Substitutions in a minibinder against a Pelagibacterales outer membrane protein

The target is an outer membrane protein from Candidatus Pelagibacterales, possibly a single domain of it.

Target sequence: MKFINNFFFISIFFFLNIAQAYSSEPIAYIDMDFIIKNSEIGKKTLNSINNLNEKNLNELKNNEKILKDLENDIISKKNIISKEEFDKEVLFFKEKANKFKEDQSKMVEDFNNYKKKEFDGIISKISPIINAYMEKKSVKILLDSKNILIGRSNLNLTNEVIKEINEKIK

Starting binder: MSELTRRLAASKDPAEQERLYEQLMEEIEEEAEEAEGEIDKAEVALKALALIALYQIPQVRNFFLEAAAQ

Here is the predicted structure of the unmutated complex.
Amino acid sequence: MKFINNFFFISIFFFLNIAQAYSSEPIAYIDMDFIIKNSEIGKKTLNSINNLNEKNLNELKNNEKILKDLENDIISKKNIISKEEFDKEVLFFKEKANKFKEDQSKMVEDFNNYKKKEFDGIISKISPIINAYMEKKSVKILLDSKNILIGRSNLNLTNEVIKEINEKIK
Amino acid sequence: MSELTRRLAASKDPAEQERLYEQLMEEIEEEAEEAEGEIDKAEVALKALALIALYQIPQVRNFFLEAAAQ
């Protein structure tokens, strides 16, 4: 009698776990911006982009100082030097400024290309991890939270995906 | 200081700053074509240098400052 009751109780517990395994949600969502900001690879990528940003800001600061110093030098000499020498120094300033303008256009282009390359690299590394996690959880459709008005918290896989990414990418 | 110069100095909108900067440079180029005598020509040249030194680089700097805030 007591042995049969324990076996029946164990069997009911086993069936309850099986029922739970079949009750999956085919739709889930993640916050991709949060994943990038809070995963180790995302933080590394954002830091790399920030380092280039700081380098570019320092170069711009130096270029601004160069032009301001040249302007001040021309102003200080305006009433002392000849017209011909004044025109030459003005031309030199303008050539410097045009060079900096060209360098600045390339700097913006190179920064945008660097950002794209770094984010494409992150996506290529995390996409197979996300796909494997979707298969593991029987998720058929994974939405970005930006595209959802409201979602229940049990469908939010953001923190689980961060853990998977950090475990798979060191 | 002209009205455009005052507006550019007061502006906090990068698109407005760029438009005002380009308009100011166009006005300086017109002034340079009309200038007669070495003093007037030098004065116009110095206006252009001052505008470049103050505003050309800060426009690009604002791009990178905005990018850092994201």

Every structure and every effect on binding described here comes from computational prediction, and none has been measured.

The first step makes E66Q in the starting binder, our initial reference. With this substitution, the binder is predicted to outbind the reference by a wide margin. Neither glutamate nor glutamine at this position in the third helix keeps a steady target contact. Elsewhere, though, binder Ile39 now packs against target Lys78, binder Asp40 forms a salt bridge with that lysine, and binder Glu43 meets target Phe86. The benefit may therefore be indirect, through how the helix settles. This variant becomes the reference.

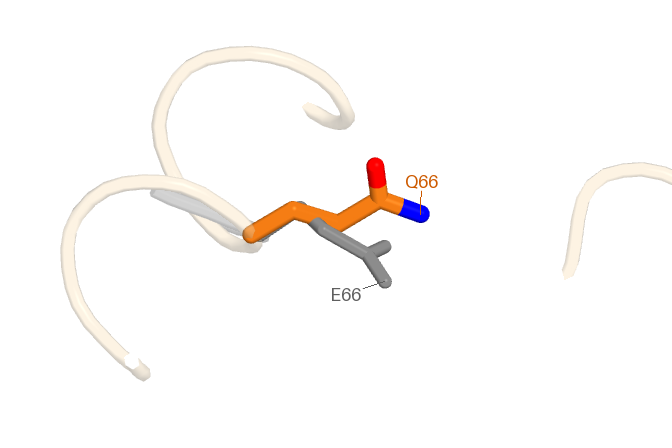
E66Q has no target residue near enough to draw; close-ups show the old side chain in gray, the new one in orange and target residues in blue. Each close-up shows one of several predicted models, with close polar atoms joined by dashes; only those that persist from model to model count as bonds in the text.

Next come D40V, L46V and L65Q. Predicted affinity stands far below that of the reference, and no reliable pose emerges. In the reference, binder Asp40 pairs with target Lys78, binder Leu46 nestles among target Glu71, Ile74, Ile75, Val90 and Phe93, and binder Leu65 touches target Leu57. Losing a charge pair and weakening two hydrophobic contacts could each hurt, but their effects cannot be separated. The reference stays.

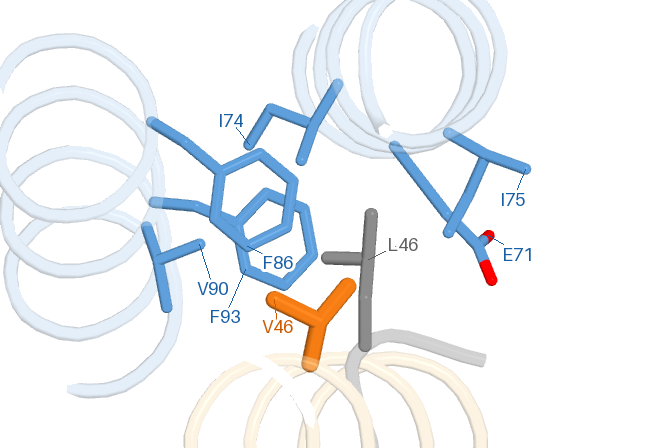
L46V with target Glu71, Ile74, Ile75, Phe86, Val90 and Phe93.

The variant carrying I39G, L51V and P58L is predicted to associate much more readily than the reference. Binder Ile39 lay against target Lys78, Lys83 and Phe86, whereas glycine only grazes Lys78 and Phe86. Binder positions 51 and 58 have no steady target contact before or after, so the contacts do not explain the gain. Replacing proline might regularize the helix, though no variant tests that alone. All three substitutions enter the reference.

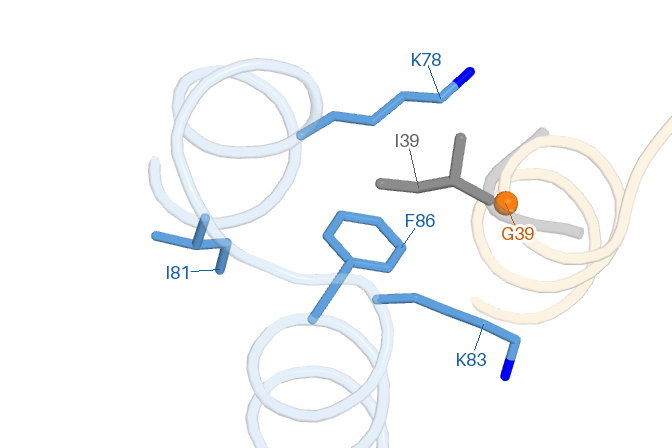
I39G with target Lys78, Ile81, Lys83 and Phe86.

E38D is predicted to be an affinity-neutral change. Binder Glu38 packs against target Lys83 and forms a salt bridge with it, while the shorter aspartate hardly reaches it. That pairing appears dispensable, and the reference is unchanged.

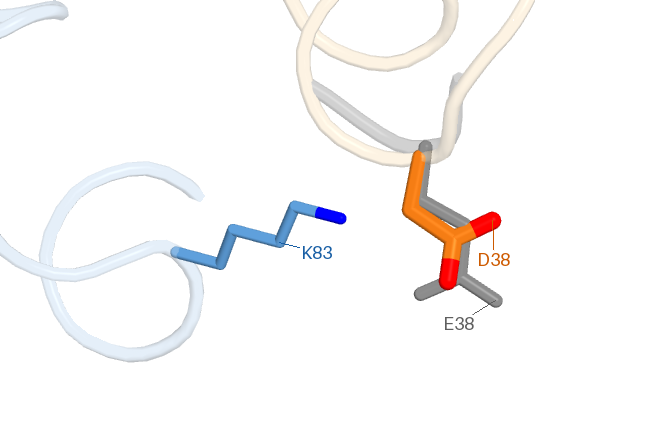
E38D beside target Lys83.

For G39D, L49A and V60A, the prediction is little effect on binding. Binder Asp39 only brushes the target, much as glycine did. Alanine at binder position 49 still meets target Phe93 and Lys94, and alanine at 60 keeps target Leu60 while losing Gln104. Both sites seem to tolerate a smaller nonpolar side chain in this combination. None of the three is kept.

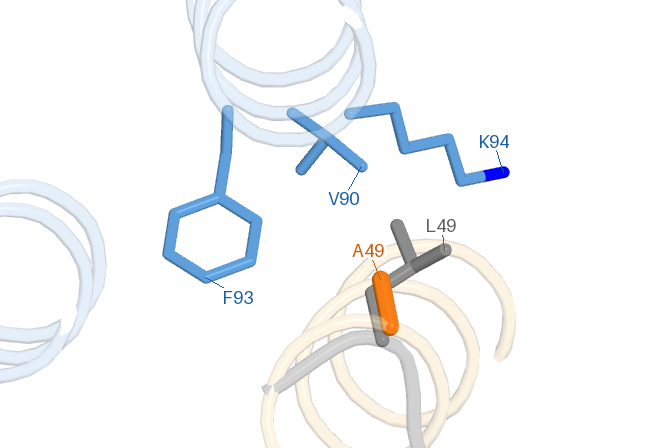
L49A with target Val90, Phe93 and Lys94.

With D40Y, L54H and F64W, computed affinity decreases relative to the reference. Binder Tyr40 gives up the salt bridge to target Lys78, and His54 only skims target Glu64, where leucine packed. Binder Phe64 sits among target Asn53, Asn56, Leu57, Leu60, Met107, Val108 and Phe111, with a backbone hydrogen bond to Asn53. Tryptophan retains all of this except Leu60. The bulkier ring may fit less well, but the other losses could equally be responsible. The variant is dropped.

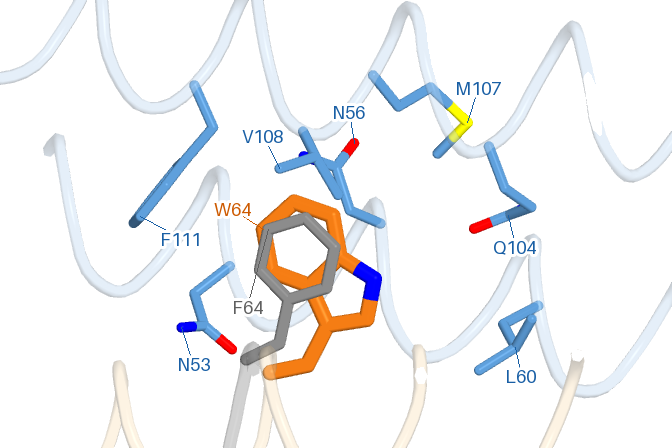
F64W with target Asn53, Asn56, Leu60, Gln104, Met107, Val108 and Phe111.

With A50Q included, the binder is expected to track the reference closely. Glutamine rests on target Glu71 and Phe93 just as alanine does, suggesting room for a longer polar side chain but no reward for it. Alanine stays.

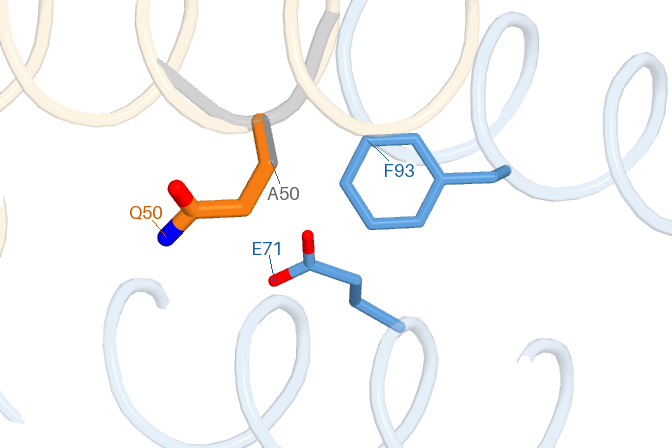
A50Q with target Glu71 and Phe93.

Modelled affinity after E43G stands level with the reference. Binder Glu43 packs against target Lys78 and Phe86 and forms a salt bridge with the lysine, while glycine makes only glancing contact. Binder Asp40 also pairs with Lys78 in the reference, which may make the second acid redundant. The substitution is not carried forward.

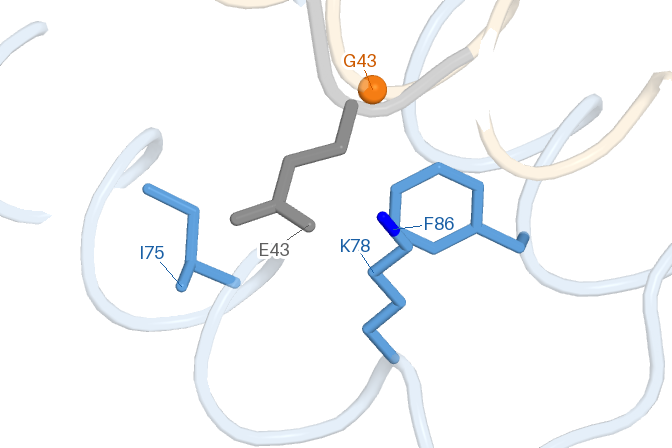
E43G with target Ile75, Lys78 and Phe86.

The T5V, E34R and I57T variant is predicted to associate about as readily as the reference. Binder positions 5 and 34, in the first and second helices, have no steady target contact in either form. Binder Ile57 packs against target Leu60, Asn63 and Glu64; threonine keeps Leu60 and hydrogen-bonds to target Gln104. The new bond may offset the lost packing. The reference stands.

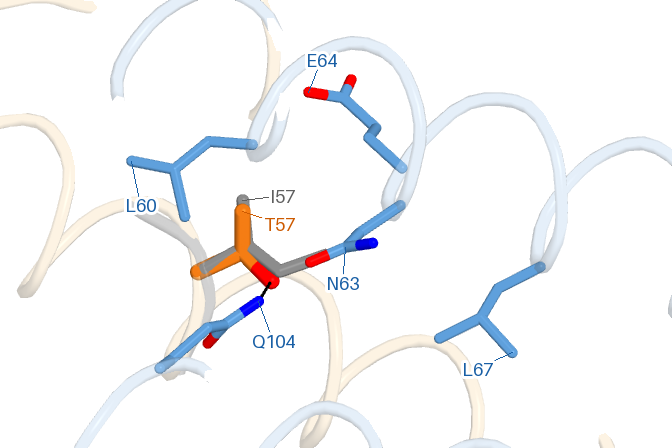
I57T with target Leu60, Asn63, Glu64, Leu67 and Gln104.

Together, L49Q, A53H and F64L are predicted to reduce affinity. Binder Gln49 keeps target Phe93 but loses Lys94, while His53 packs on target Ala97, which alanine hardly reached. Binder Leu64 retains the backbone hydrogen bond but packs only against target Asn56, Leu57 and Phe111. Nearby, binder Ile57 loses target Leu60 and binder Val60 loses target Gln104. Leucine plausibly underfills the site of the aromatic ring, although its share of the loss is uncertain. The set is discarded.

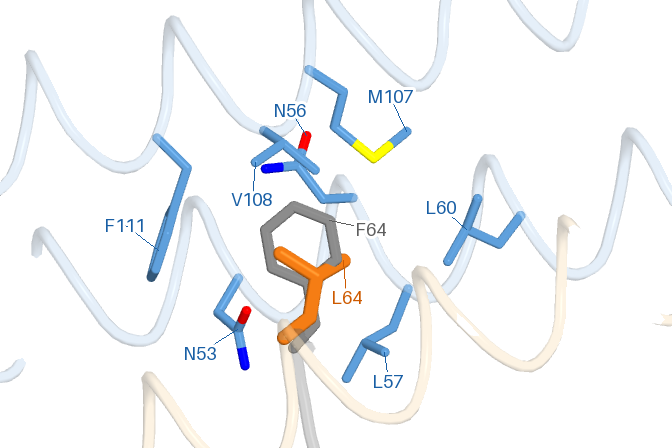
F64L with target Asn53, Asn56, Leu57, Leu60, Met107, Val108 and Phe111.

For A9Y, L49V and A67L, the prediction is weaker binding. Binder Tyr9 reaches from the first helix to target Glu64 and Lys68, where alanine only grazed Glu64. Binder Val49 keeps target Phe93 and Lys94, and binder Leu67 keeps target Phe111. The only loss is indirect, between binder Glu43 and target Phe86, and E43G tolerated weakening that contact. The contacts leave this decline unexplained, and the reference stays.

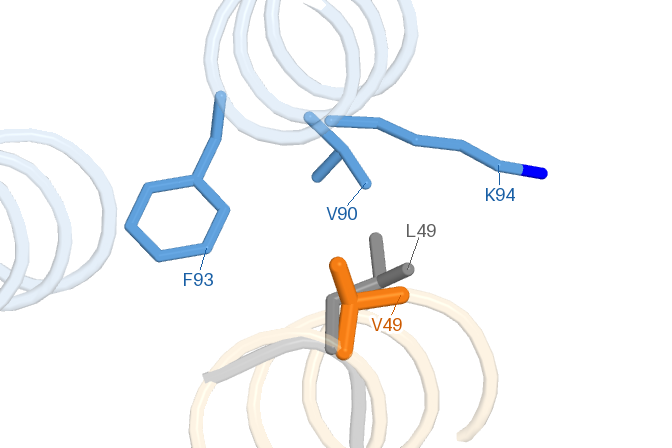
L49V with target Val90, Phe93 and Lys94.

With A42I, L54V and F64I, computed affinity falls far below the reference, and the binder adopts a different pose. Binder position 42 moves from target Phe86 to target Ile49, Lys115 and Phe119, and binder Val54 loses target Glu64. Binder Ile64 lands on target Phe93 and Lys94, far from the phenylalanine's site. Losing an aromatic anchor could explain the rearrangement, though the other substitutions may contribute. None is kept.

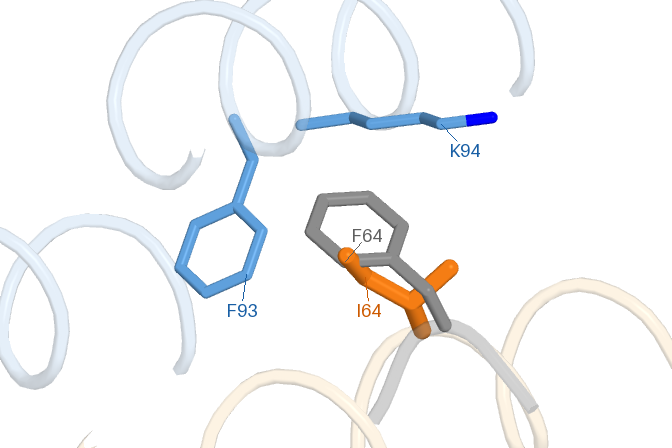
F64I with target Phe93 and Lys94, the old binder overlaid on the new pose.

With E38D, Q56R and R61Q, the binder is expected to perform much like the reference. This time binder Asp38 keeps the salt bridge to target Lys83. Binder Arg56 preserves packing on target Lys101 and adds a hydrogen bond to Ser105. Binder Gln61 settles against target Leu57 and Leu60, which arginine only brushed, while binder Val60 loses target Gln104. The added contacts bring no evident net gain, so the reference is retained.

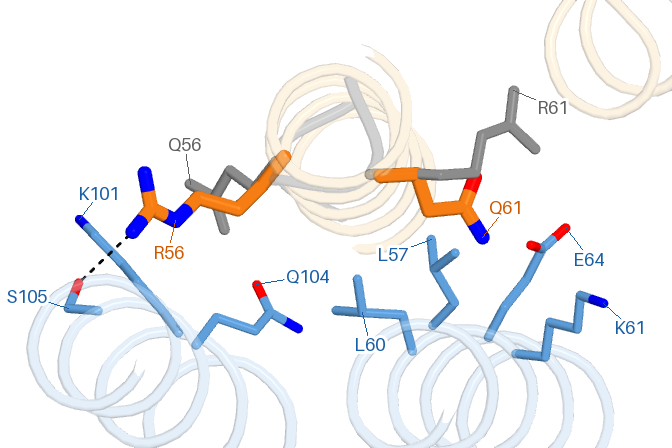
R61Q and Q56R with target Leu57, Leu60, Lys61, Glu64, Lys101, Gln104 and Ser105.

Predicted affinity after L54Y, Q56H and F64S stands far below the reference, again in a different pose. Binder Tyr54 has no steady contact, and position 56 shifts from target Lys101 to target Asn63, Glu64 and Leu67. Binder Ser64 just skims target Leu57. A small polar side chain probably cannot replace the ring's hydrophobic burial, though it is not tested alone. The variant is set aside.

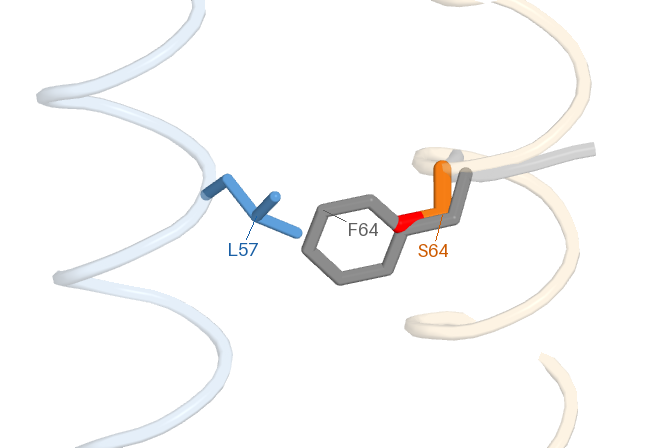
F64S beside target Leu57, the old binder overlaid on the new pose.

The E43Q variant is predicted to associate as readily as the reference. Glutamine keeps the packing against target Lys78 and Phe86 and replaces the salt bridge with a hydrogen bond. As with glycine, the charge seems unnecessary here. Glutamate stays.

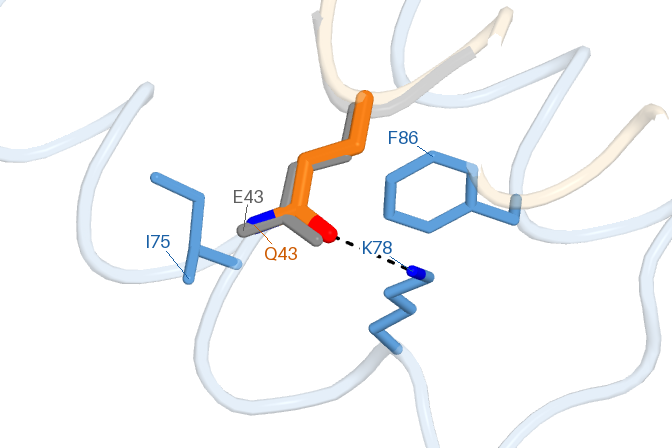
E43Q with target Ile75, Lys78 and Phe86.

A42Y is predicted to leave affinity about the same. Binder Ala42 touches target Phe86, and tyrosine extends that contact to target Asp87 and Val90. The ring seems to find space without adding useful grip, and it is not adopted.

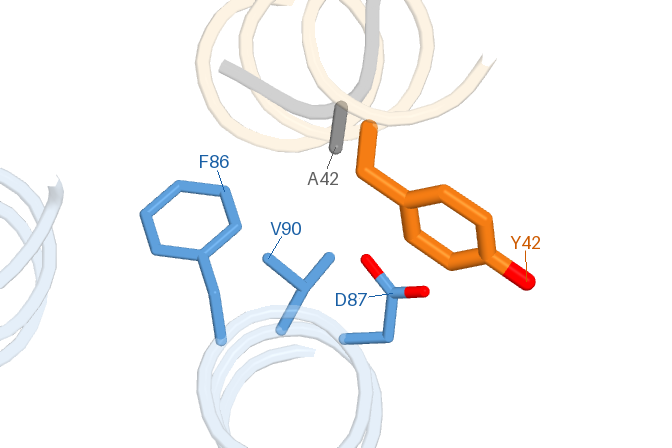
A42Y with target Phe86, Asp87 and Val90.

The best design overall carries E66Q, I39G, L51V and P58L. It is predicted to bind far better than the starting binder, with a confidently modelled interface.

Final binder: MSELTRRLAASKDPAEQERLYEQLMEEIEEEAEEAEGEGDKAEVALKALAVIALYQILQVRNFFLQAAAQ

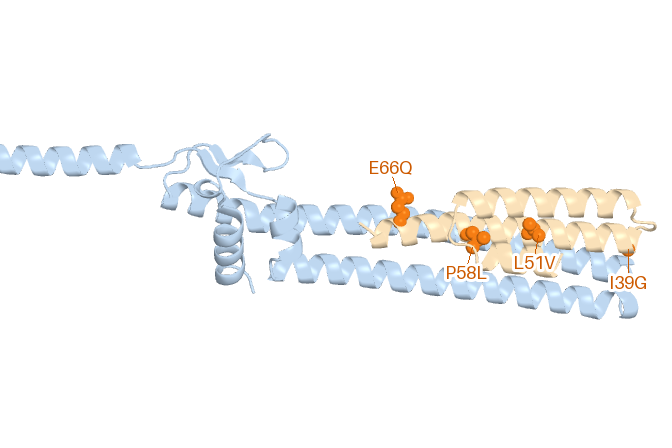
The final complex, with the target pale blue, the binder pale orange and side chains that differ from the start as orange spheres.

The predictions favor a binder whose third helix lays nonpolar side chains along the target's helices. Phenylalanine at binder position 64 appears central, filling the site around target Leu57, Leu60, Met107, Val108 and Phe111, with binder Phe63, Leu65 and Ala67 alongside. Toward the other end, they favor leucine at binder position 46 against target Ile74, Ile75, Val90 and Phe93, and aspartate at 40 for target Lys78, with binder Leu54 on target Glu64 between the two patches. Every variant replacing binder Asp40, Leu46, Leu54 or Phe64 fares worse, so these are best preserved, although each was changed only alongside other residues.

The models also favor binder Gln66 and the combination of Gly39, Val51 and Leu58, despite their scant target contact. Binder positions 38, 42, 43 and 50 tolerate the single substitutions tried, with no predicted reward for extra bulk at 42 or 50. Above all, the predictions argue against giving up the aromatic ring at 64 or stripping away several hydrophobic and charged contacts at once.